# Reading a minibinder's interface with a DUF1642 protein

The starting design is an 86-residue minibinder that rests its last four strands against strands and loops of its target, a bacterial DUF1642 domain-containing protein.

Target sequence: MDNLVAVNKIDSLVEEKVELLINNQKVVAFNASPQELEIGEEYKAEIDIFTNDFLEITEQKNEQIKRIEHLNNFSYMLLGELLEDNVLDVGFFITSDLLEDYEHLVGHYISFEVDRLQIYCES

Starting binder: MIIIENGELWYKDENGEWQLIEPEYVDEETIEFIEELQEGYNVRLRADVDPDGDLIIDVVVWDDDGITLYIFTIKDGNMTMQVQSR

In silico complex, binder last:
């Protein structure tokens, strides 16, 4: 699921560390694209997740929150609605095969931590 | 920034200094795999540190058909790998 992202900042030491603007939100992501991104440019992009540990998914029983919460570096707490086709809506779209085992939670609001958000940009 | 030199992996830390990734953490077969990819494909090597301070090695491989990302994590003296494709 594509997002429209703008590149706000690129880290001077770690060029893969980019700060994006997505729906007026600042998002720190790992640039997994082979191309170099340009500050101030807009791209169509898929956003994926990475974690070295298992996903510890919790349901938002009484709440329907779409939000990301920056923890440190690339890591986030994610809150959103699980959609079909391995898409999580957190106010923008995250697409990941790591969600494939959770089809029973489609239509539910969930939360979990990830070690990294990753971006794959179209040229 | 990561390079392979004499069959060893090196990364450039936050201070701009080169650090050896200890050979006991990265087996020779993995280094040979990366070297073979670099000979046959477009490859970019990246380094990162996860929230626990463990080293992550990203191998971005691409052609006209798509992108493959190999993510190697070195944790407690062990290496694991995950793969993503687009």
């Amino acid at each position: 699921m594509d997002n429209l992202v703008a590149v706000n900042k690129i880290d001077s030491l770690v060029e893969e560390k980019v700060e994006l603007l997505i729906n007026n939100q600042k998002v720190v992501a790992f640039n997994a694209s082979p191309q170099e991104l340009e500050i101030g440019e807009e791209y169509k992009a898929e956003i994926d997740i990475f974690t070295n540990d298992f996903l510890e998914i919790t349901e938002q029983k009484n709440e329907q929150i779409k939000r990301i919460e920056h923890l440190n570096n690339f890591s986030y707490m994610l809150l959103g609605e699980l959609l079909e086709d391995n898409v999580l809506d957190v106010g923008f779209f995250i697409t990941s095969d790591l969600l494939e085992d959770y089809e029973h939670l489609v239509g539910h609001y969930i939360s979990f931590e990830v070690d990294r958000l990753q971006i794959y940009c179209e040229s | 920034m990561i390079i392979i030199e004499n069959g060893e992996l090196w990364y450039k830390d936050e201070n701009g200094e080169w650090q050896l990734i200890e050979p006991e953490y990265v087996d020779e077969e993995t280094i040979e795999f990366i070297e073979e990819l670099q000979e046959g494909y477009n490859v970019r090597l990246r380094a990162d540190v996860d929230p626990d301070g463990d080293l992550i090695i990203d191998v971005v491989v691409w052609d006209d058909d798509g992108i493959t990302l190999y993510i190697f994590t070195i944790k407690d003296g062990n290496m694991t790998m995950q793969v993503q494709s687009r």

Binder Arg46, Asp48, Asp58 and Arg86 form salt bridges, while binder Trp62, Ile67 and Ile71 lie among target Pro34, Tyr120 and Phe50. Every structure here, and every gain, loss or tie, is a computed estimate, not a measurement. Each step edits the running best, initially this design.

## The strands facing the target

Step 1 is R44N+L69Y. Binder Arg44 hydrogen-bonds to the backbone of target Pro34, and Leu69 grazes target Ala32, Arg116, Gln118 and Tyr120. What is the likely effect?

Result: A large predicted loss in binding, so the start stays. The binder cannot be placed reliably. Asparagine may be too short, or tyrosine too bulky, but the pair does not separate these possibilities.

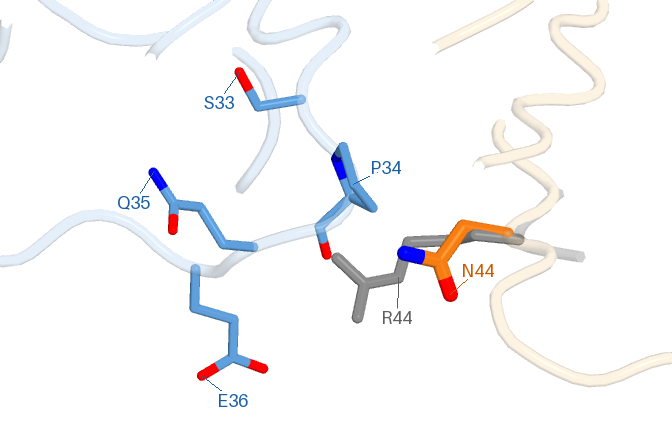
R44N laid onto the earlier pose near target Ser33, Pro34, Gln35 and Glu36, with the old side chain gray, the new orange and the target's residues blue. Each close-up shows one of several predicted models, with close polar atoms joined by dashes; the text counts only contacts that most of the models share.

Step 2 is D48Y. Binder Asp48 touches target Phe74 and forms a salt bridge with target Arg116. Will the target be bound less tightly?

Result: No, more tightly, as modelled, and D48Y is kept. Tyr48 lies against target Phe30 and Phe74 and hydrogen-bonds to Arg116, while binder Pro51 shifts from target Asp115 to Asn72 and Asn73. Tyrosine probably suits this patch by adding aromatic packing while retaining a polar link.

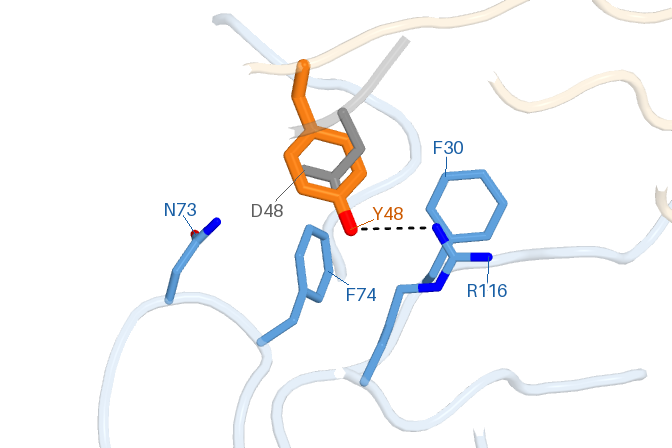
D48Y beside target Phe30, Phe74 and Arg116.

Step 3 is Q84E+R86L. Binder Gln84 hydrogen-bonds to target Gln118, Tyr120 and the Ile49 backbone. Binder Arg86 pairs with target Glu46 and Asp48, rests on Tyr120 and bonds to the Thr95 backbone. What would you expect this to do to binding?

Result: It is predicted to weaken it, and both edits are dropped. The binder sits differently, with Glu84 finding no lasting partner and Leu86 touching target Val14. Making this strand more negative near the target's acidic residues may disfavor the earlier pose.

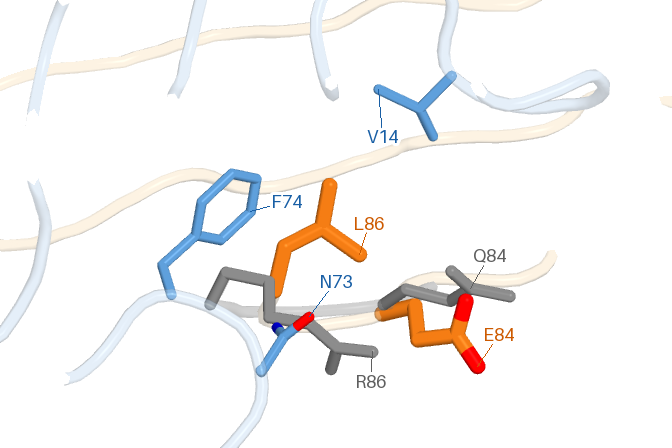
Q84E+R86L, with the old binder laid onto the new pose, near target Val14, Asn73 and Phe74.

Step 4 is L69A+I71V. Binder Leu69 skims target Ala32, Arg116, Gln118 and Tyr120, while Ile71 rests on target Phe50. What is the likely effect?

Result: A large predicted loss, and neither edit is kept. No dependable pose emerges. Shrinking both side chains may hollow out the interface or loosen the binder's own fold.

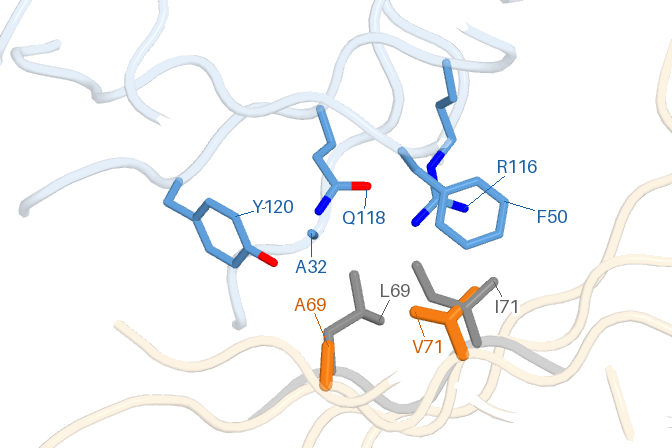
L69A+I71V with target Ala32, Phe50, Arg116, Gln118 and Tyr120.

## Around the charged side chains

Step 5 is K75Q. In the running best, binder Lys75 only brushes target Asn52. Will the target be held less tightly?

Result: No, about equally tightly in the prediction, so Lys75 stays. Gln75 makes no persistent contact, suggesting that this position contributes little.

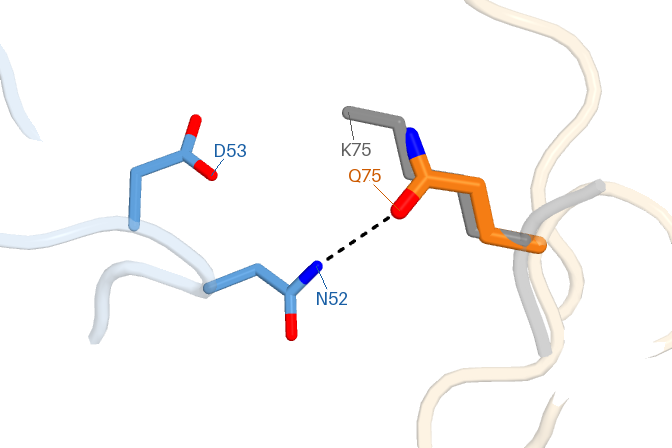
K75Q near target Asn52 and Asp53.

Step 6 is R46S. Binder Arg46 forms salt bridges with target Glu15 and Glu16. What, if anything, should this do to binding?

Result: It is predicted to strengthen it, and R46S is carried forward. Ser46 hydrogen-bonds to target Glu16 and touches Phe30. Binder Arg44 now pairs with target Glu16, binder Val60 meets target Ala32, and binder Gln84 meets target Asp48. The smaller residue may let the strands settle closer while its neighbor supplies the charge.

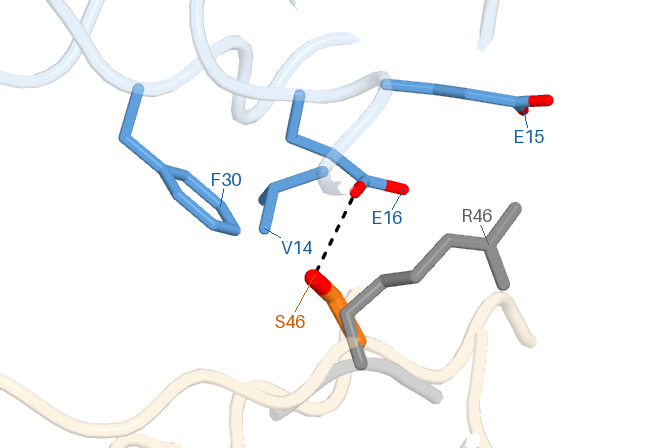
R46S beside target Glu15, Glu16 and Phe30.

Step 7 is R44T+Q84T. Binder Arg44 pairs with target Glu16 and bonds to the backbone of Asn31, Ser33 and Pro34. Binder Gln84 touches target Asp48 and bonds to Ile49, Gln118 and Tyr120. What is the likely effect?

Result: A predicted loss, leaving the running best unchanged. Thr44 scarcely reaches target Glu16, and Thr84 only grazes target Gln118 and Tyr120. Threonine seems too short for the former hydrogen bonds, though either edit could account for the loss.

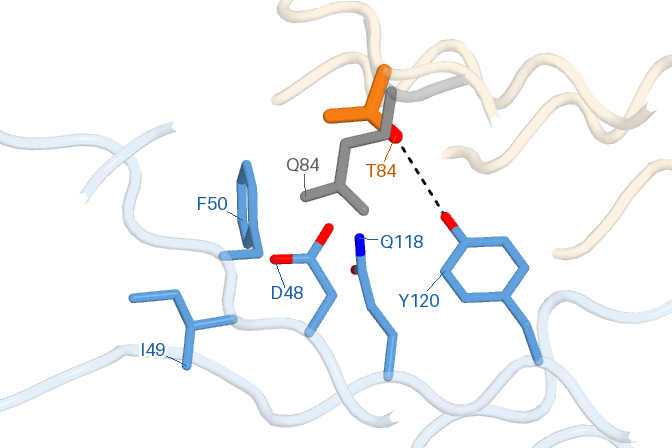
Q84T near target Asp48, Ile49, Gln118 and Tyr120.

Step 8 is V60I+R86H. Binder Val60 touches target Ala32, and Arg86 engages target Glu46, Asp48, Thr95 and Tyr120. Will the target be bound less tightly?

Result: No, the prediction is tighter binding, and both edits are kept. Ile60 spans target Phe30 and Ala32, and binder Tyr48 gains target Val14. His86 lies on target Tyr120 without the old salt bridges, and binder Gln84 loses its bond to that tyrosine. Added nonpolar packing may outweigh the lost polar contacts, but neither edit can be credited alone.

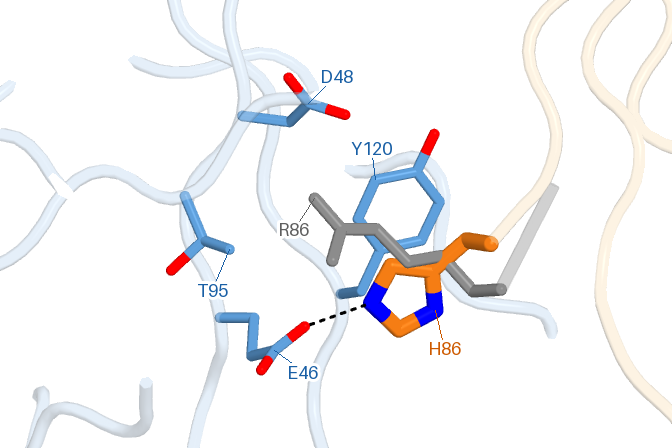
R86H with target Glu46, Asp48, Thr95 and Tyr120.

## Contacts with the target's loops

Step 9 is E14S+T73V. Binder Glu14 brushes target Leu13, and Thr73 hydrogen-bonds to target Asn52. What would you expect to happen to binding?

Result: Essentially nothing, by the prediction, and neither edit is kept. Ser14 still only brushes target Leu13, while Val73 rests on target Phe50 and Asn52. Binder Thr80 gains a hydrogen bond to target Asn52, so the changes may balance.

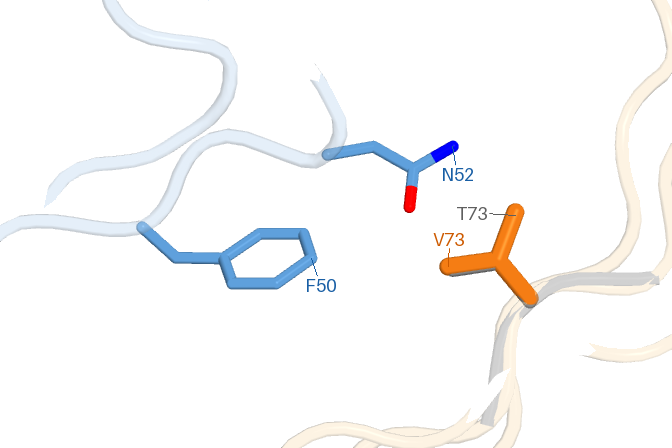
T73V beside target Phe50 and Asn52.

Step 10 is E14I, again replacing the binder glutamate that grazes target Leu13. What is the likely effect?

Result: No real change is predicted, so Glu14 stays. Ile14 settles against target Leu13, but this contact between loops may be too peripheral to matter.

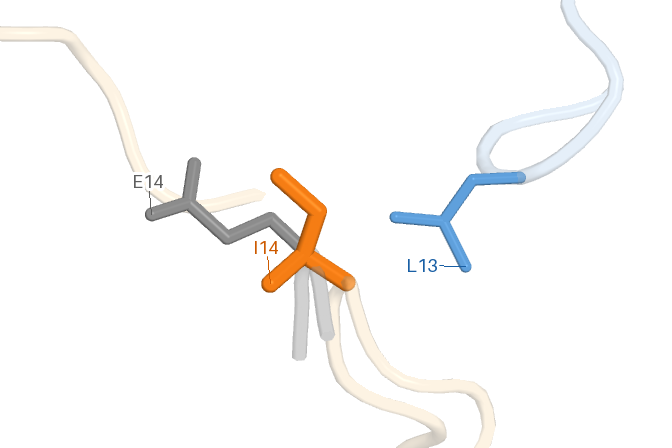
E14I beside target Leu13.

Step 11 is P51D. Binder Pro51 sits in a loop against target Asn72 and Asn73. Will the target be held less tightly?

Result: No, about as tightly, as computed, and Pro51 remains. Asp51 touches target Asn72 and hydrogen-bonds to Ser75, apparently an even trade for the lost packing.

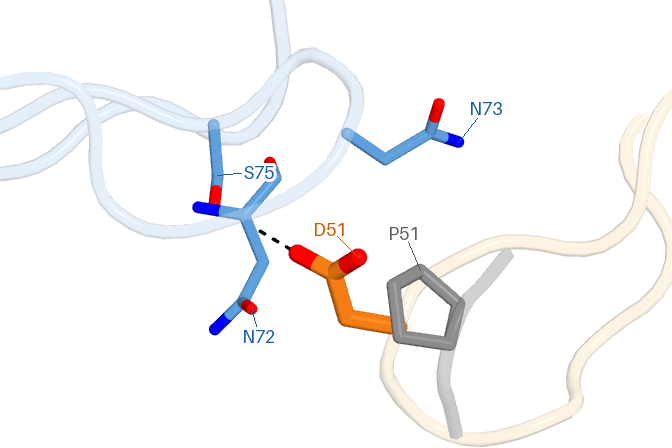
P51D with target Asn72, Asn73 and Ser75.

## The aromatic patches and their borders

Step 12 is Y48Q. Binder Tyr48 lies among target Val14, Phe30 and Phe74 and bonds to Arg116. What would you expect this to do to binding?

Result: It is predicted to weaken it, so Tyr48 stays. Gln48 retains only target Phe74. With both aspartate and glutamine trailing tyrosine, the ring and its hydroxyl appear to offer more than polarity alone.

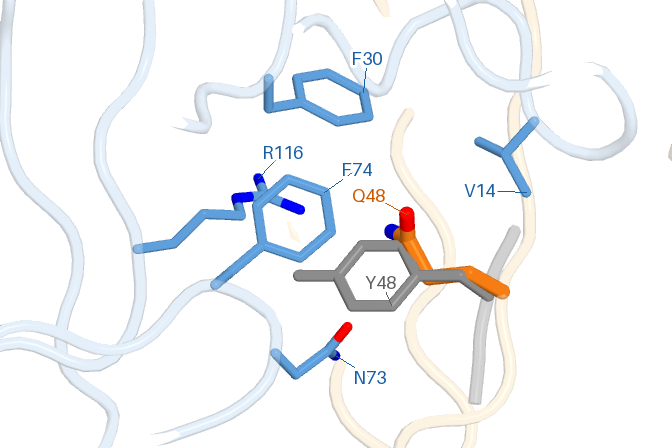
Y48Q among target Val14, Phe30, Phe74 and Arg116.

Step 13 is Q84H. Binder Gln84 hydrogen-bonds to target Gln118 and the Ile49 backbone. What is the likely effect?

Result: No real change in predicted binding, and Gln84 is retained. His84 instead leans on target Phe50, and binder Leu69 meets target Ala32. This packing may compensate for the lost hydrogen bonds.

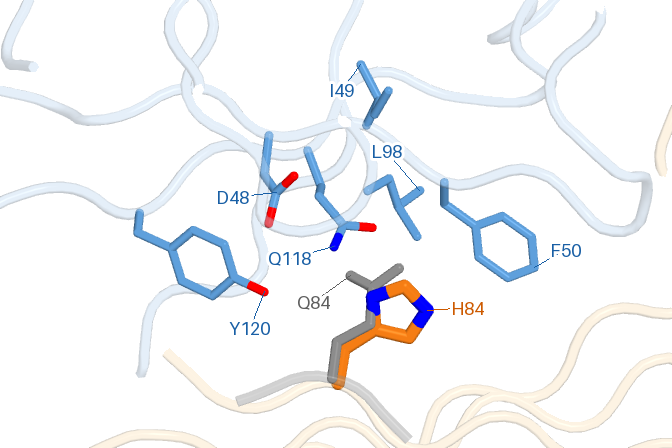
Q84H near target Ile49, Phe50 and Gln118.

Step 14 is D52K+T80S. Binder Asp52 has no consistent partner, and Thr80 only skims target Asn52. Will the target be bound less tightly?

Result: No, predicted binding is about equal, and both edits are dropped. Lys52 forms salt bridges with target Asp53 and Asp115, while Ser80 still skims target Asn52. Salt bridges on loops often repay little more than the cost of shedding water, which may apply here.

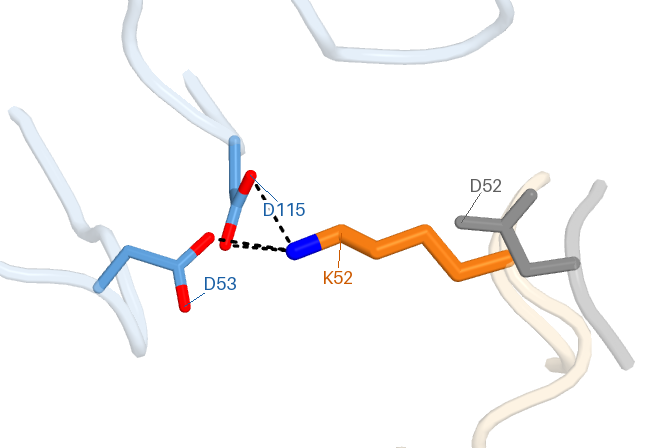
D52K beside target Asp53 and Asp115.

Step 15 is T73V alone. Binder Thr73 touches and hydrogen-bonds to target Asn52. What, if anything, should this do to binding?

Result: Little or nothing is expected, and Thr73 stays. The similarly shaped valine still rests on target Asn52, suggesting that the hydroxyl is dispensable.

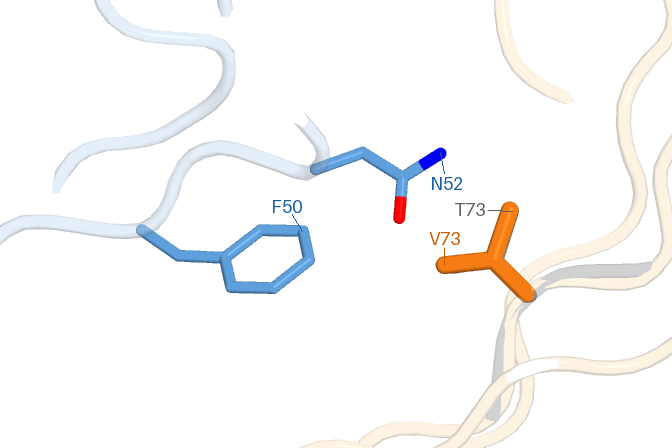
T73V with target Phe50 and Asn52.

Step 16 is I56L. Binder Ile56 makes glancing contact with target Arg116. What is the likely effect?

Result: No real change is predicted, so Ile56 remains. Leu56 reaches target Phe50, and the contacts do not explain why this brings no gain.

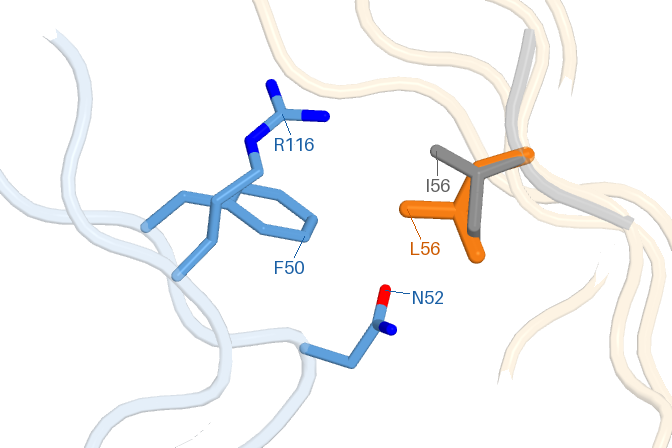
I56L near target Phe50, Asn52 and Arg116.

## The whole interface

The overall best design comes from step 8 and carries R46S+D48Y+V60I+R86H. Its predicted binding is far better than the start's, and its interface is modelled with confidence.

Final binder: MIIIENGELWYKDENGEWQLIEPEYVDEETIEFIEELQEGYNVRLSAYVDPDGDLIIDVIVWDDDGITLYIFTIKDGNMTMQVQSH

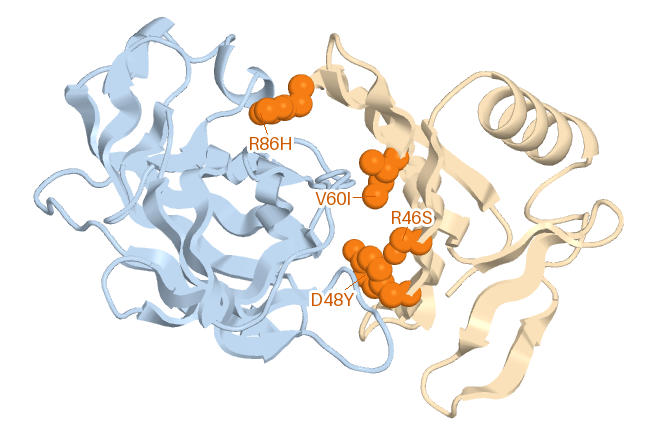
The final complex, with the target pale blue, the binder pale orange and side chains that differ from the start as orange spheres.

The predictions favor a binder that covers target Phe30 and its neighbors. That means tyrosine at binder position 48, reaching target Phe74 and Arg116, and a small polar residue at 46. Alongside them, binder Arg44 reaches target Glu16 and nearby backbone, and binder Asp58 pairs with target Arg116. Binder Ile60 and His86 are favored as a pair.

Binder Trp62, Ile67 and Ile71 supply nonpolar cover for target Pro34, Tyr120 and Phe50, while binder Gln82 and Gln84 bond to the target's backbone. Histidine does about as well at 84, and positions 58, 62, 67 and 82 go untested.

The predictions argue against replacing the binder's ring at 48 with aspartate or glutamine. On the evidence of paired edits, they also disfavor shortening 44, shrinking 69 and 71 together, and making the last strand more negative. The edits tried at binder positions 14, 51, 52, 56, 73, 75 and 80 change little, even when they add a contact.